Q: What is the target, and what does the starting binder look like?

A: The target is the PTS-dependent dihydroxyacetone kinase operon regulator of Enterobacteriaceae, possibly just one domain of it: MIYLNICFTEQATDDVSATRLSTSLSFAEVEKEAIINAAQVTGGRIQEMSALLGIGRTTLWRKMKQHGIDAGQFKRRV

The binder is a nanobody, starting as: QVQLQESGGGLVQAGESLRLSCAASGGTARIYREGWFRQAPGKEREFVASIEAADGETYAMDFVKGRFTISRDNSKNTLYLQMNSLKPEDTAVYYCAALALYYSGGRDRVPMYWGQGTQVTVSS

Co-folded model of the target and the binder:
């Protein structure tokens, strides 16, 4: 299934899991992956992640907490 | 898979303008956000600006606001970065990037795709 927008209404579990759940879990998995990818490419800098994903800083912070994502884990040092 | 190709880089003098292009191909209907990053020698890659494919909403970092404008031509699947009032500090390799929706392994994925980069050099 191909989506032009990030809004998903279809629910599914991962194919390696014995239990499949609602579309809200599939949406949550996509959201988490998008945040993680944004964090990787920005070094976890919240303002850049917020701009890249097109969501506000407060909303991003809340979603990161919900998904257990720590921006500090994506820092890259020379 | 989505493929991205940048063009339009070059050598310019401070105060001049350039427009970068990023042509997308290979299943581009899956792209939901596109953006520009840049990497100066010896520095980390940094985010510049992004645009949502569906509604055209744009964001740009404060260090380029008022000088750079991101835009997209959906009929050509091409992303643009108009760079005005260029400064030597803008010297970098500029990369086009896209977040795309992709179904694989029984789940939806959001891989990020990158172009090869185009060099922009601003001399004083």
């Amino acid at each position: 299934m191909i989506y032009l927008n990030i809004c998903f209404t279809e629910q599914a579990t991962d194919d390696v899991s014995a239990t499949r759940l609602s579309t809200s879990l599939s949406f949550a998995e996509v959201e988490k992956e998008a945040i993680i990818n944004a964090a990787q490419v920005t070094g976890g800098r919240i303002q850049e992640m917020s701009a890249l994903l097109g969501i506000g800083r407060t909303t991003l912070w809340r979603k990161m907490k919900q998904h257990g994502i720590d921006a500090g884990q994506f820092k890259r040092r020379v | 898979q989505v493929q991205l190709q940048e063009s339009g880089g070059g050598l310019v003098q401070a105060g001049e303008s350039l427009r970068l292009s990023c042509a997308a191909s290979g299943g581009t209907a899956r792209i939901y956000r596109e953006g520009w990053f840049r990497q100066a020698p010896g520095k980390e890659r940094e985010f510049v600006a992004s645009i949502e494919a569906a509604d055209g909403e744009t964001y740009a970092m404060d260090f380029v606001k008022g000088r750079f404008t991101i835009s997209r031509d959906n009929s050509k699947n091409t992303l643009y970065l108009q760079m005005n009032s260029l400064k030597p500090e803008d010297t970098a390799v500029y990369y086009c990037a896209a977040l795309a929706l992709y179904y694989s392994g029984g789940r939806d994925r959001v891989p990020m795709y990158w172009g090869q980069g185009t060099q922009v050099t601003v001399s004083s």

All structures and binding effects here are computed, not measured. Numbering runs sequentially along each chain, without an antibody scheme, and mutations always name nanobody residues. The starting design, our first baseline, has no reliably modelled position on the target.

Q: Trial 1 makes Y32N/R33L in CDR1 and L101D in CDR3, with no known contacts to lose. What happens?

A: It is predicted to bind worse. The variant has no dependable placement either, so contacts cannot explain the drop.

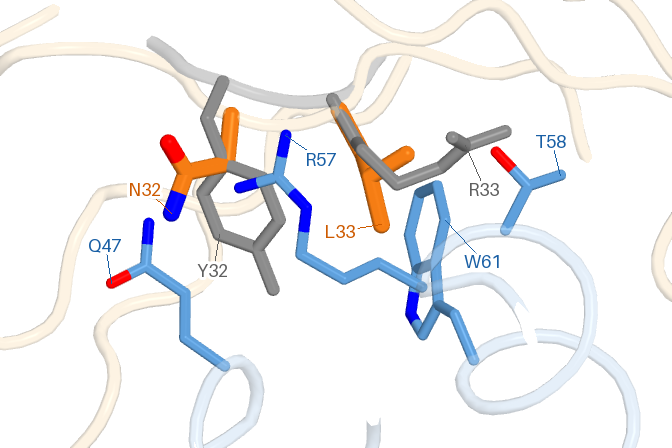
R33L and Y32N near target Q47, R57, T58 and W61, with old side chains gray, new ones orange and target residues blue. These views use one predicted model apiece and draw its polar contacts as dashes; some don't hold up in repeat predictions, and the text doesn't count them.

Q: Trial 2 combines Y32P with R109L/P111K in CDR3, again without established contacts. How does it fare?

A: The set is predicted to be harmful, and placement stays uncertain. Moving prolines could reshape both loops, but that is conjecture.

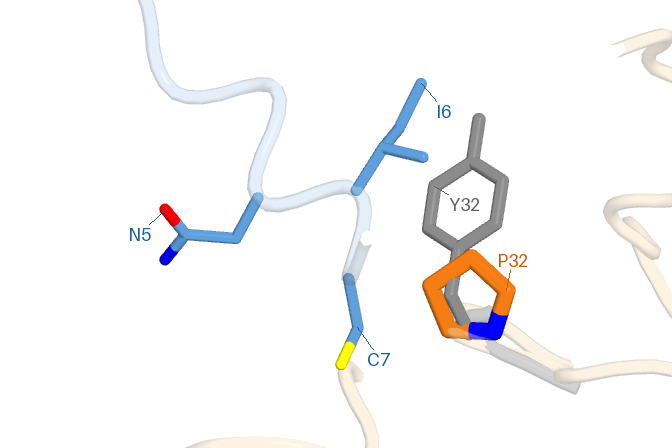
Y32P beside target N5, I6 and C7.

Q: What about trial 3, Y32I/V110W, where CDR3's V110 also has no known partner?

A: This pair is predicted to bind worse too, with no trustworthy interface to show why.

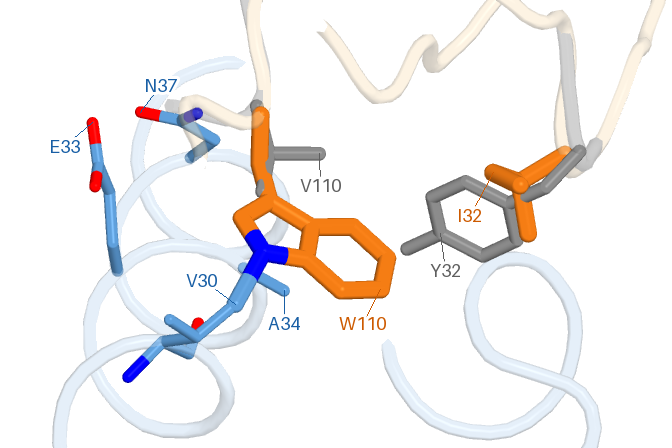
V110W and Y32I with target V30, E33, A34 and N37.

Q: Trial 4 is Y32V/S50V/V110W, bringing in a CDR2 position whose contacts are equally unknown. And the result?

A: It is predicted to be harmful and remains unplaced. All four variants replace Y32, but always alongside other mutations, so its role is unresolved.

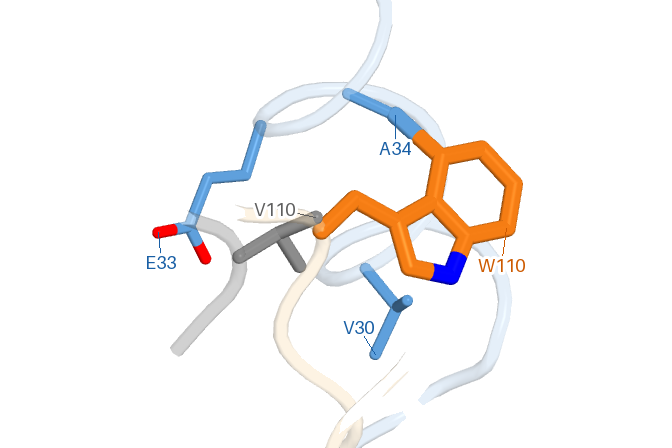
V110W near target V30, E33 and A34.

Q: Trial 5 changes one residue in each CDR, R30K/Y59S/M112F, none with a defined contact. What follows?

A: It is predicted to bind better and becomes the baseline, now with a credible pose. F112 lies against target N37, V41 and L52, S59 meets target A51, and K30 has no consistent partner. A ring plausibly suits that largely hydrophobic helical surface, and serine may fit where tyrosine was too bulky, though neither is tested alone.

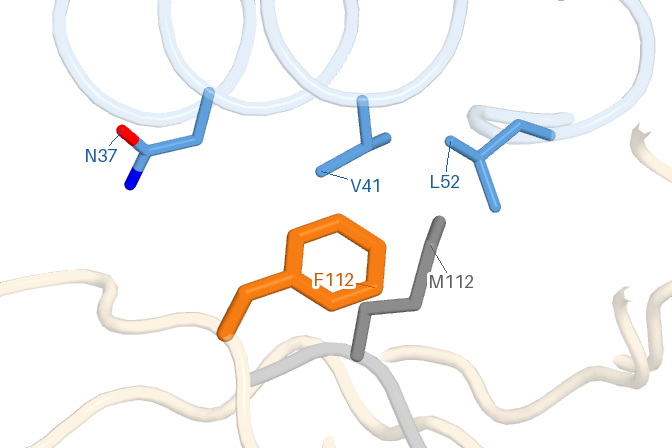
M112F with target N37, V41 and L52.

Q: Trial 6 is Y32H/R33V/V110L. Y32 grazes target N5, while R33 hydrogen-bonds to target L52's backbone and rests on L53. V110 sits against target V30, E33 and A34, its backbone hydrogen-bonding to E33 and N37. How do the replacements do?

A: They are predicted to bind far worse, and the pose becomes unreliable. Valine cannot supply arginine's side-chain hydrogen bond, and leucine may crowd position 110. Either could contribute.

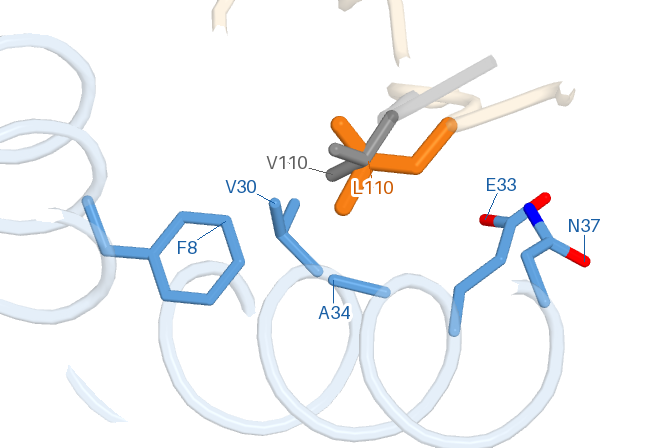
V110L among target F8, V30, E33, A34 and N37.

Q: Trial 7 is Y32F alone, removing the hydroxyl from the ring that grazes target N5. Does it matter?

A: The mutation is predicted to be helpful and is carried forward. F32 only brushes target I2, so contacts explain little. A less polar ring may suit its surroundings better.

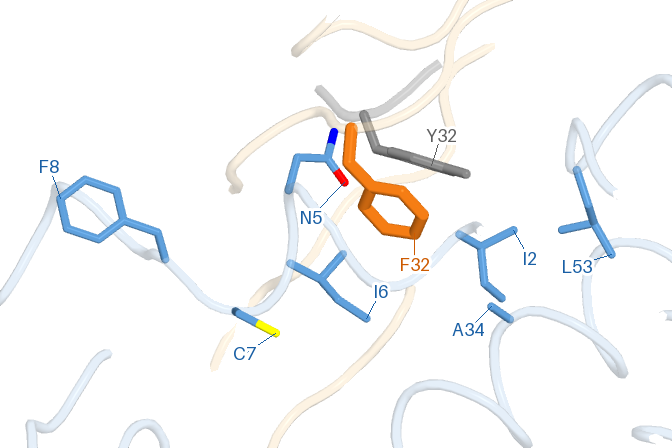
Y32F with target I2, N5, I6, C7, F8, A34 and L53.

Q: In trial 8, K30L/S104I/F112Y, neither K30 nor CDR3's S104 has a regular partner, while F112 contacts target V41 and L52. What is the effect?

A: The variant is predicted to bind much worse and loses its defined placement. A hydroxyl could be costly against those hydrophobic residues, although the other mutations might be responsible.

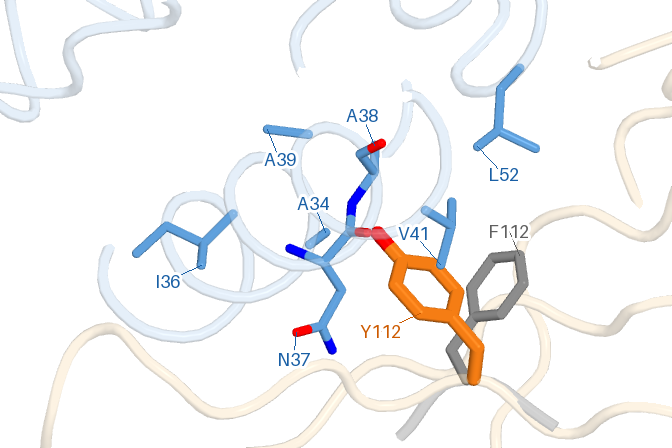
F112Y overlaid on the earlier pose, near target N37, A38, V41 and L52.

Q: Trial 9 makes R33H/Y103F/R109N. R33 hydrogen-bonds to the backbone of target A51 and L52 and leans on L52 and L53. In CDR3, Y103 rests on target R20 and R109 skims target E33. What comes of it?

A: This is predicted to be very harmful, leaving no reliable pose. Histidine probably lacks the reach for arginine's hydrogen bonds, and R109N removes a positive charge near a glutamate. Their effects cannot be separated.

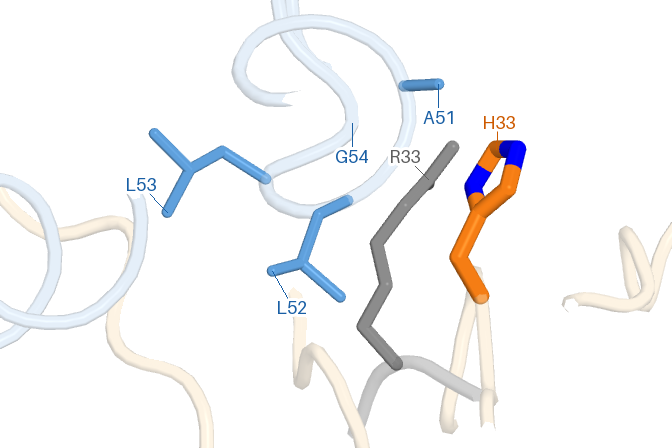
R33H beside target A51, L52, L53 and G54.

Q: Trial 10 is L101F/F112L. L101 contacts target R20 and V30, and F112 covers target V41 and L52. How does the exchange go?

A: It is predicted to be harmless, binding about the same, and the baseline stays. F101 keeps only target V30 and L112 only target V41. Nanobody R107 loses its salt bridge to target E33, and nanobody D108 leaves target V30. Both replacements remain hydrophobic, which may explain the tolerance.

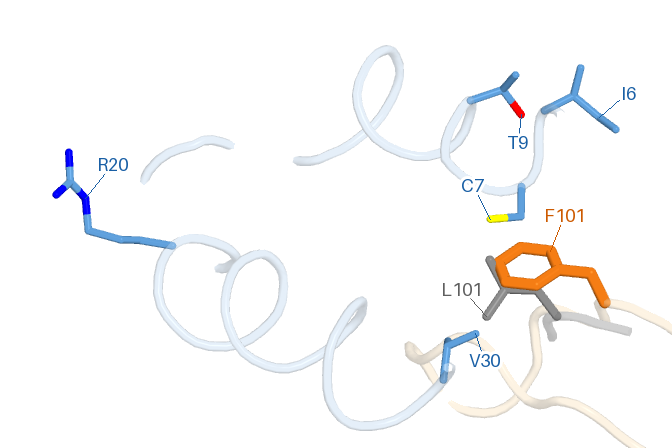
L101F with target I6, C7, T9, R20 and V30.

Q: Trial 11 changes CDR3 with Y102N/P111R. Y102 has no lasting contact, and P111 just reaches target N37. What is the verdict?

A: The pair is predicted to bind better and joins the baseline. N102 still lacks a partner and R111 still grazes target N37, so the benefit may be indirect. Nanobody F32 gains target V30, S59 gains a hydrogen bond to target A51's backbone, and R33 trades its backbone partner A51 for L53. Hydrogen bonds from nanobody R45 to target R45 and from nanobody D108 to target S26 disappear.

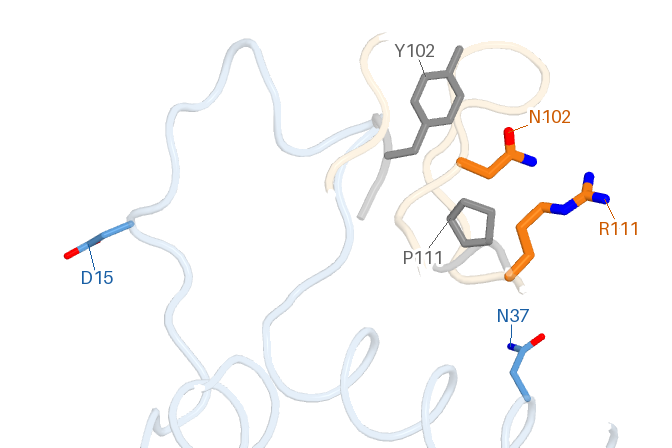
P111R and Y102N with target D15 and N37.

Q: Trial 12 is S59V/V110P/F112L. S59 touches and hydrogen-bonds to target A51. V110 lies on target V30, E33 and A34, with backbone bonds to E33 and N37, and F112 meets target N37, V41 and L52. How does it turn out?

A: The combination is predicted to bind far worse, with no settled pose. Valine lacks serine's hydroxyl, and proline lacks a backbone NH to donate. Since F112L was tolerated in trial 10, those two are the likelier causes.

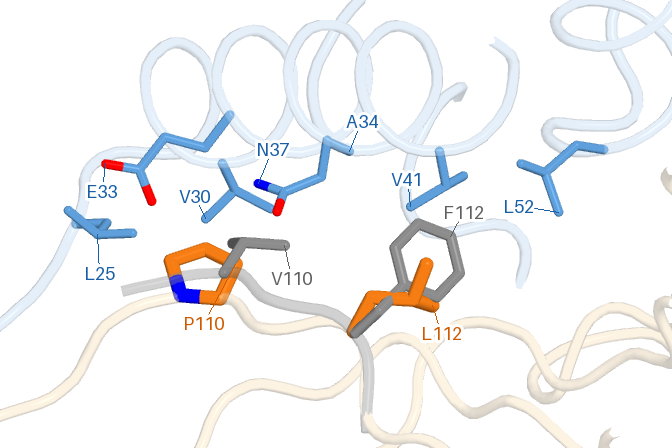
V110P and F112L overlaid on the earlier pose, with target V30, E33, A34, N37, V41 and L52.

Q: Trial 13 is L99A, shortening a CDR3 residue that rests on target A34. What does that do?

A: This single mutation is predicted to be severely harmful, and the placement becomes uncertain. Leucine probably fills space against the helix, or supports CDR3, in a way alanine cannot.

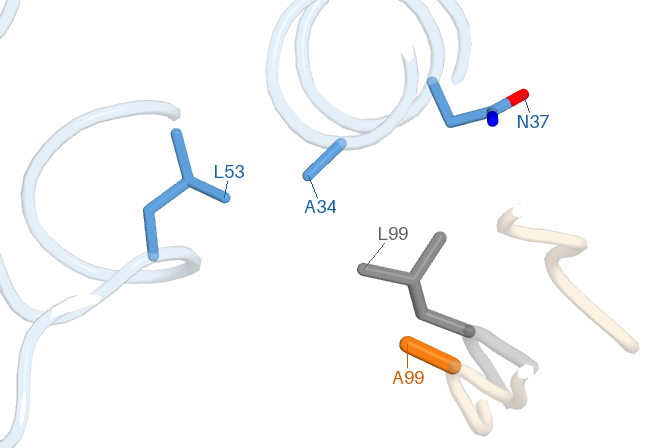
L99A near target A34, N37 and L53.

Q: Trial 14 is A54F, enlarging a CDR2 residue with no consistent target contact. What happens?

A: It is predicted to bind much worse, without a dependable pose. Contacts offer no explanation, though the ring may not fit among its present neighbors.

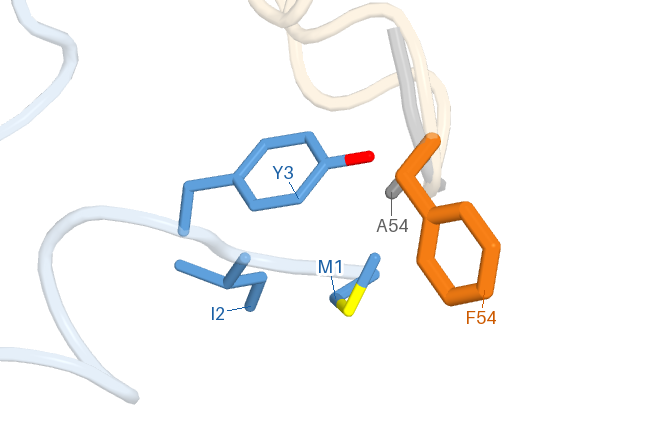
A54F overlaid on the earlier pose, beside target M1, I2 and Y3.

Q: Trial 15 makes F32W/E57D/R111E. F32 contacts target V30, CDR2's E57 has no regular partner, and R111 grazes target N37. How does it compare?

A: It is predicted to bind worse. W32 meets target I6 and A34, D57 brushes target G54, and E111 still grazes target N37. The bond between the two R45 residues returns, but nanobody R33 loses its bond to target L53, and nanobody L99 and R109 leave target A34 and E33 respectively. The larger ring may displace its neighbors, or the new negative charge may disfavor target E33.

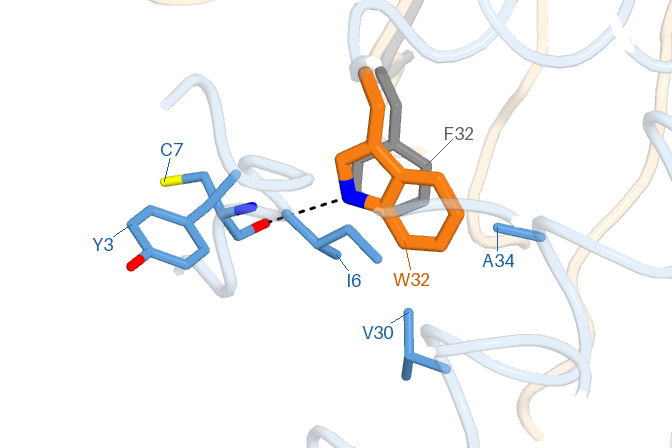
F32W with target Y3, I6, C7, V30 and A34.

Q: Trial 16 is K30S/E52N/A54F. K30 and A54 lack steady partners, and CDR2's E52 lightly touches target Y3. What is the outcome?

A: The trio is predicted to be helpful and becomes the baseline. F54 lies against target N5, S30 brushes target L4, and N52 has no regular contact. Nanobody R109 loses its packing and salt bridge with target E33. Since A54F alone was predicted to be very harmful, the changes at 30, 52 or both apparently accommodate the ring.

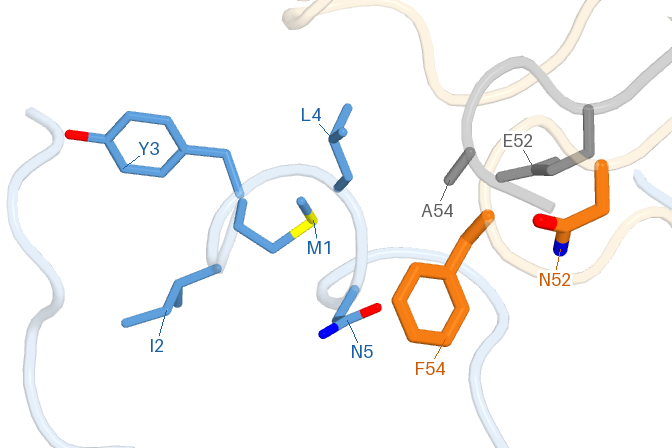
A54F and E52N beside target M1, I2, Y3, L4 and N5.

Q: In trial 17, E57M/S59D/F112Y, E57 skims target G54, S59 touches and hydrogen-bonds to target A51, and F112 contacts target N37, V41 and L52. How does it do?

A: It is predicted to bind far worse and cannot be placed reliably. Aspartate would be a poor partner for a backbone carbonyl. Tyrosine at 112 again accompanies a large drop, though never in isolation.

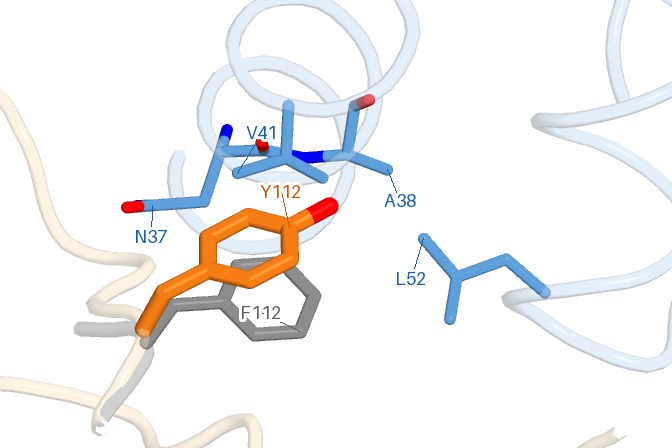
F112Y overlaid on the earlier pose, with target N37, A38, V41 and L52.

Q: Trial 18 is N102Y/D108F/R111G in CDR3. N102 has no steady partner, D108 hydrogen-bonds with target S24 and rests on L25, and R111 grazes target N37. What results?

A: The set is predicted to bind better and is kept. The pose shifts: F108 brushes target V30 and E33, Y102 has no regular partner, and G111 still grazes target N37. Nanobody R107 and R109 both gain salt bridges to target E33, while F112 loses target L52. Glycine's flexibility or the removal of aspartate's charge may help the arginines reach E33.

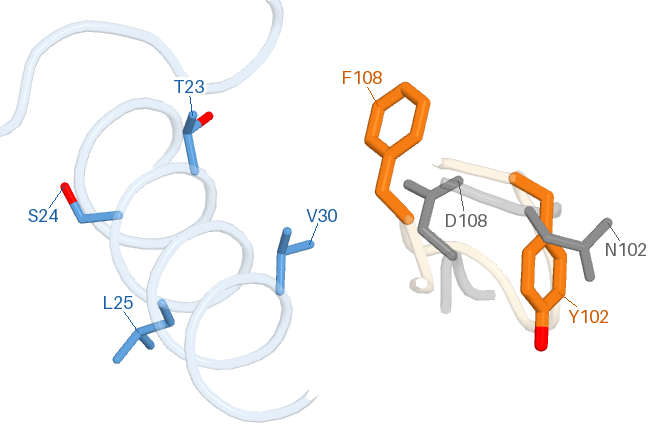
D108F and N102Y with target T23, S24, L25 and V30.

Q: Which design is best overall?

A: The trial 18 design, carrying R30S/Y32F/E52N/A54F/Y59S/D108F/P111G/M112F, is predicted to bind far better than the start, with a confidently modelled interface: QVQLQESGGGLVQAGESLRLSCAASGGTASIFREGWFRQAPGKEREFVASINAFDGETSAMDFVKGRFTISRDNSKNTLYLQMNSLKPEDTAVYYCAALALYYSGGRFRVGFYWGQGTQVTVSS

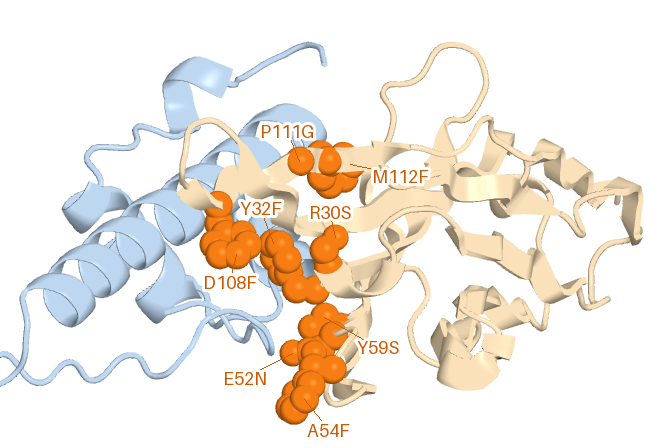
The final complex, with the target pale blue, the nanobody pale orange and side chains that differ from the start as orange spheres.

Q: What does this target want from a binder?

A: The predictions favor hydrophobic cover for its helices, edged by polar contacts. Nanobody V110 and L101 meet target V30, L99 meets target N37, and F112 joins framework F37 and W114 on target V41. Framework F47 and M61 meet target E48, while nanobody F32 and F54 reach target L4 and N5.

Nanobody R33 and S50 hydrogen-bond to the target backbone around L52, with small S59 against target A51. Charges pair up as well: nanobody R107 and R109 with target E33, and nanobody E44 with target R45.

The clearest single-mutation lessons are to prefer phenylalanine over tyrosine at nanobody position 32, avoid shrinking L99 to alanine, and avoid F54 without its accompanying changes. Less certainly, since these mutations came in groups, the predictions disfavor replacing R33 or V110, valine or aspartate at 59, and tyrosine at 112.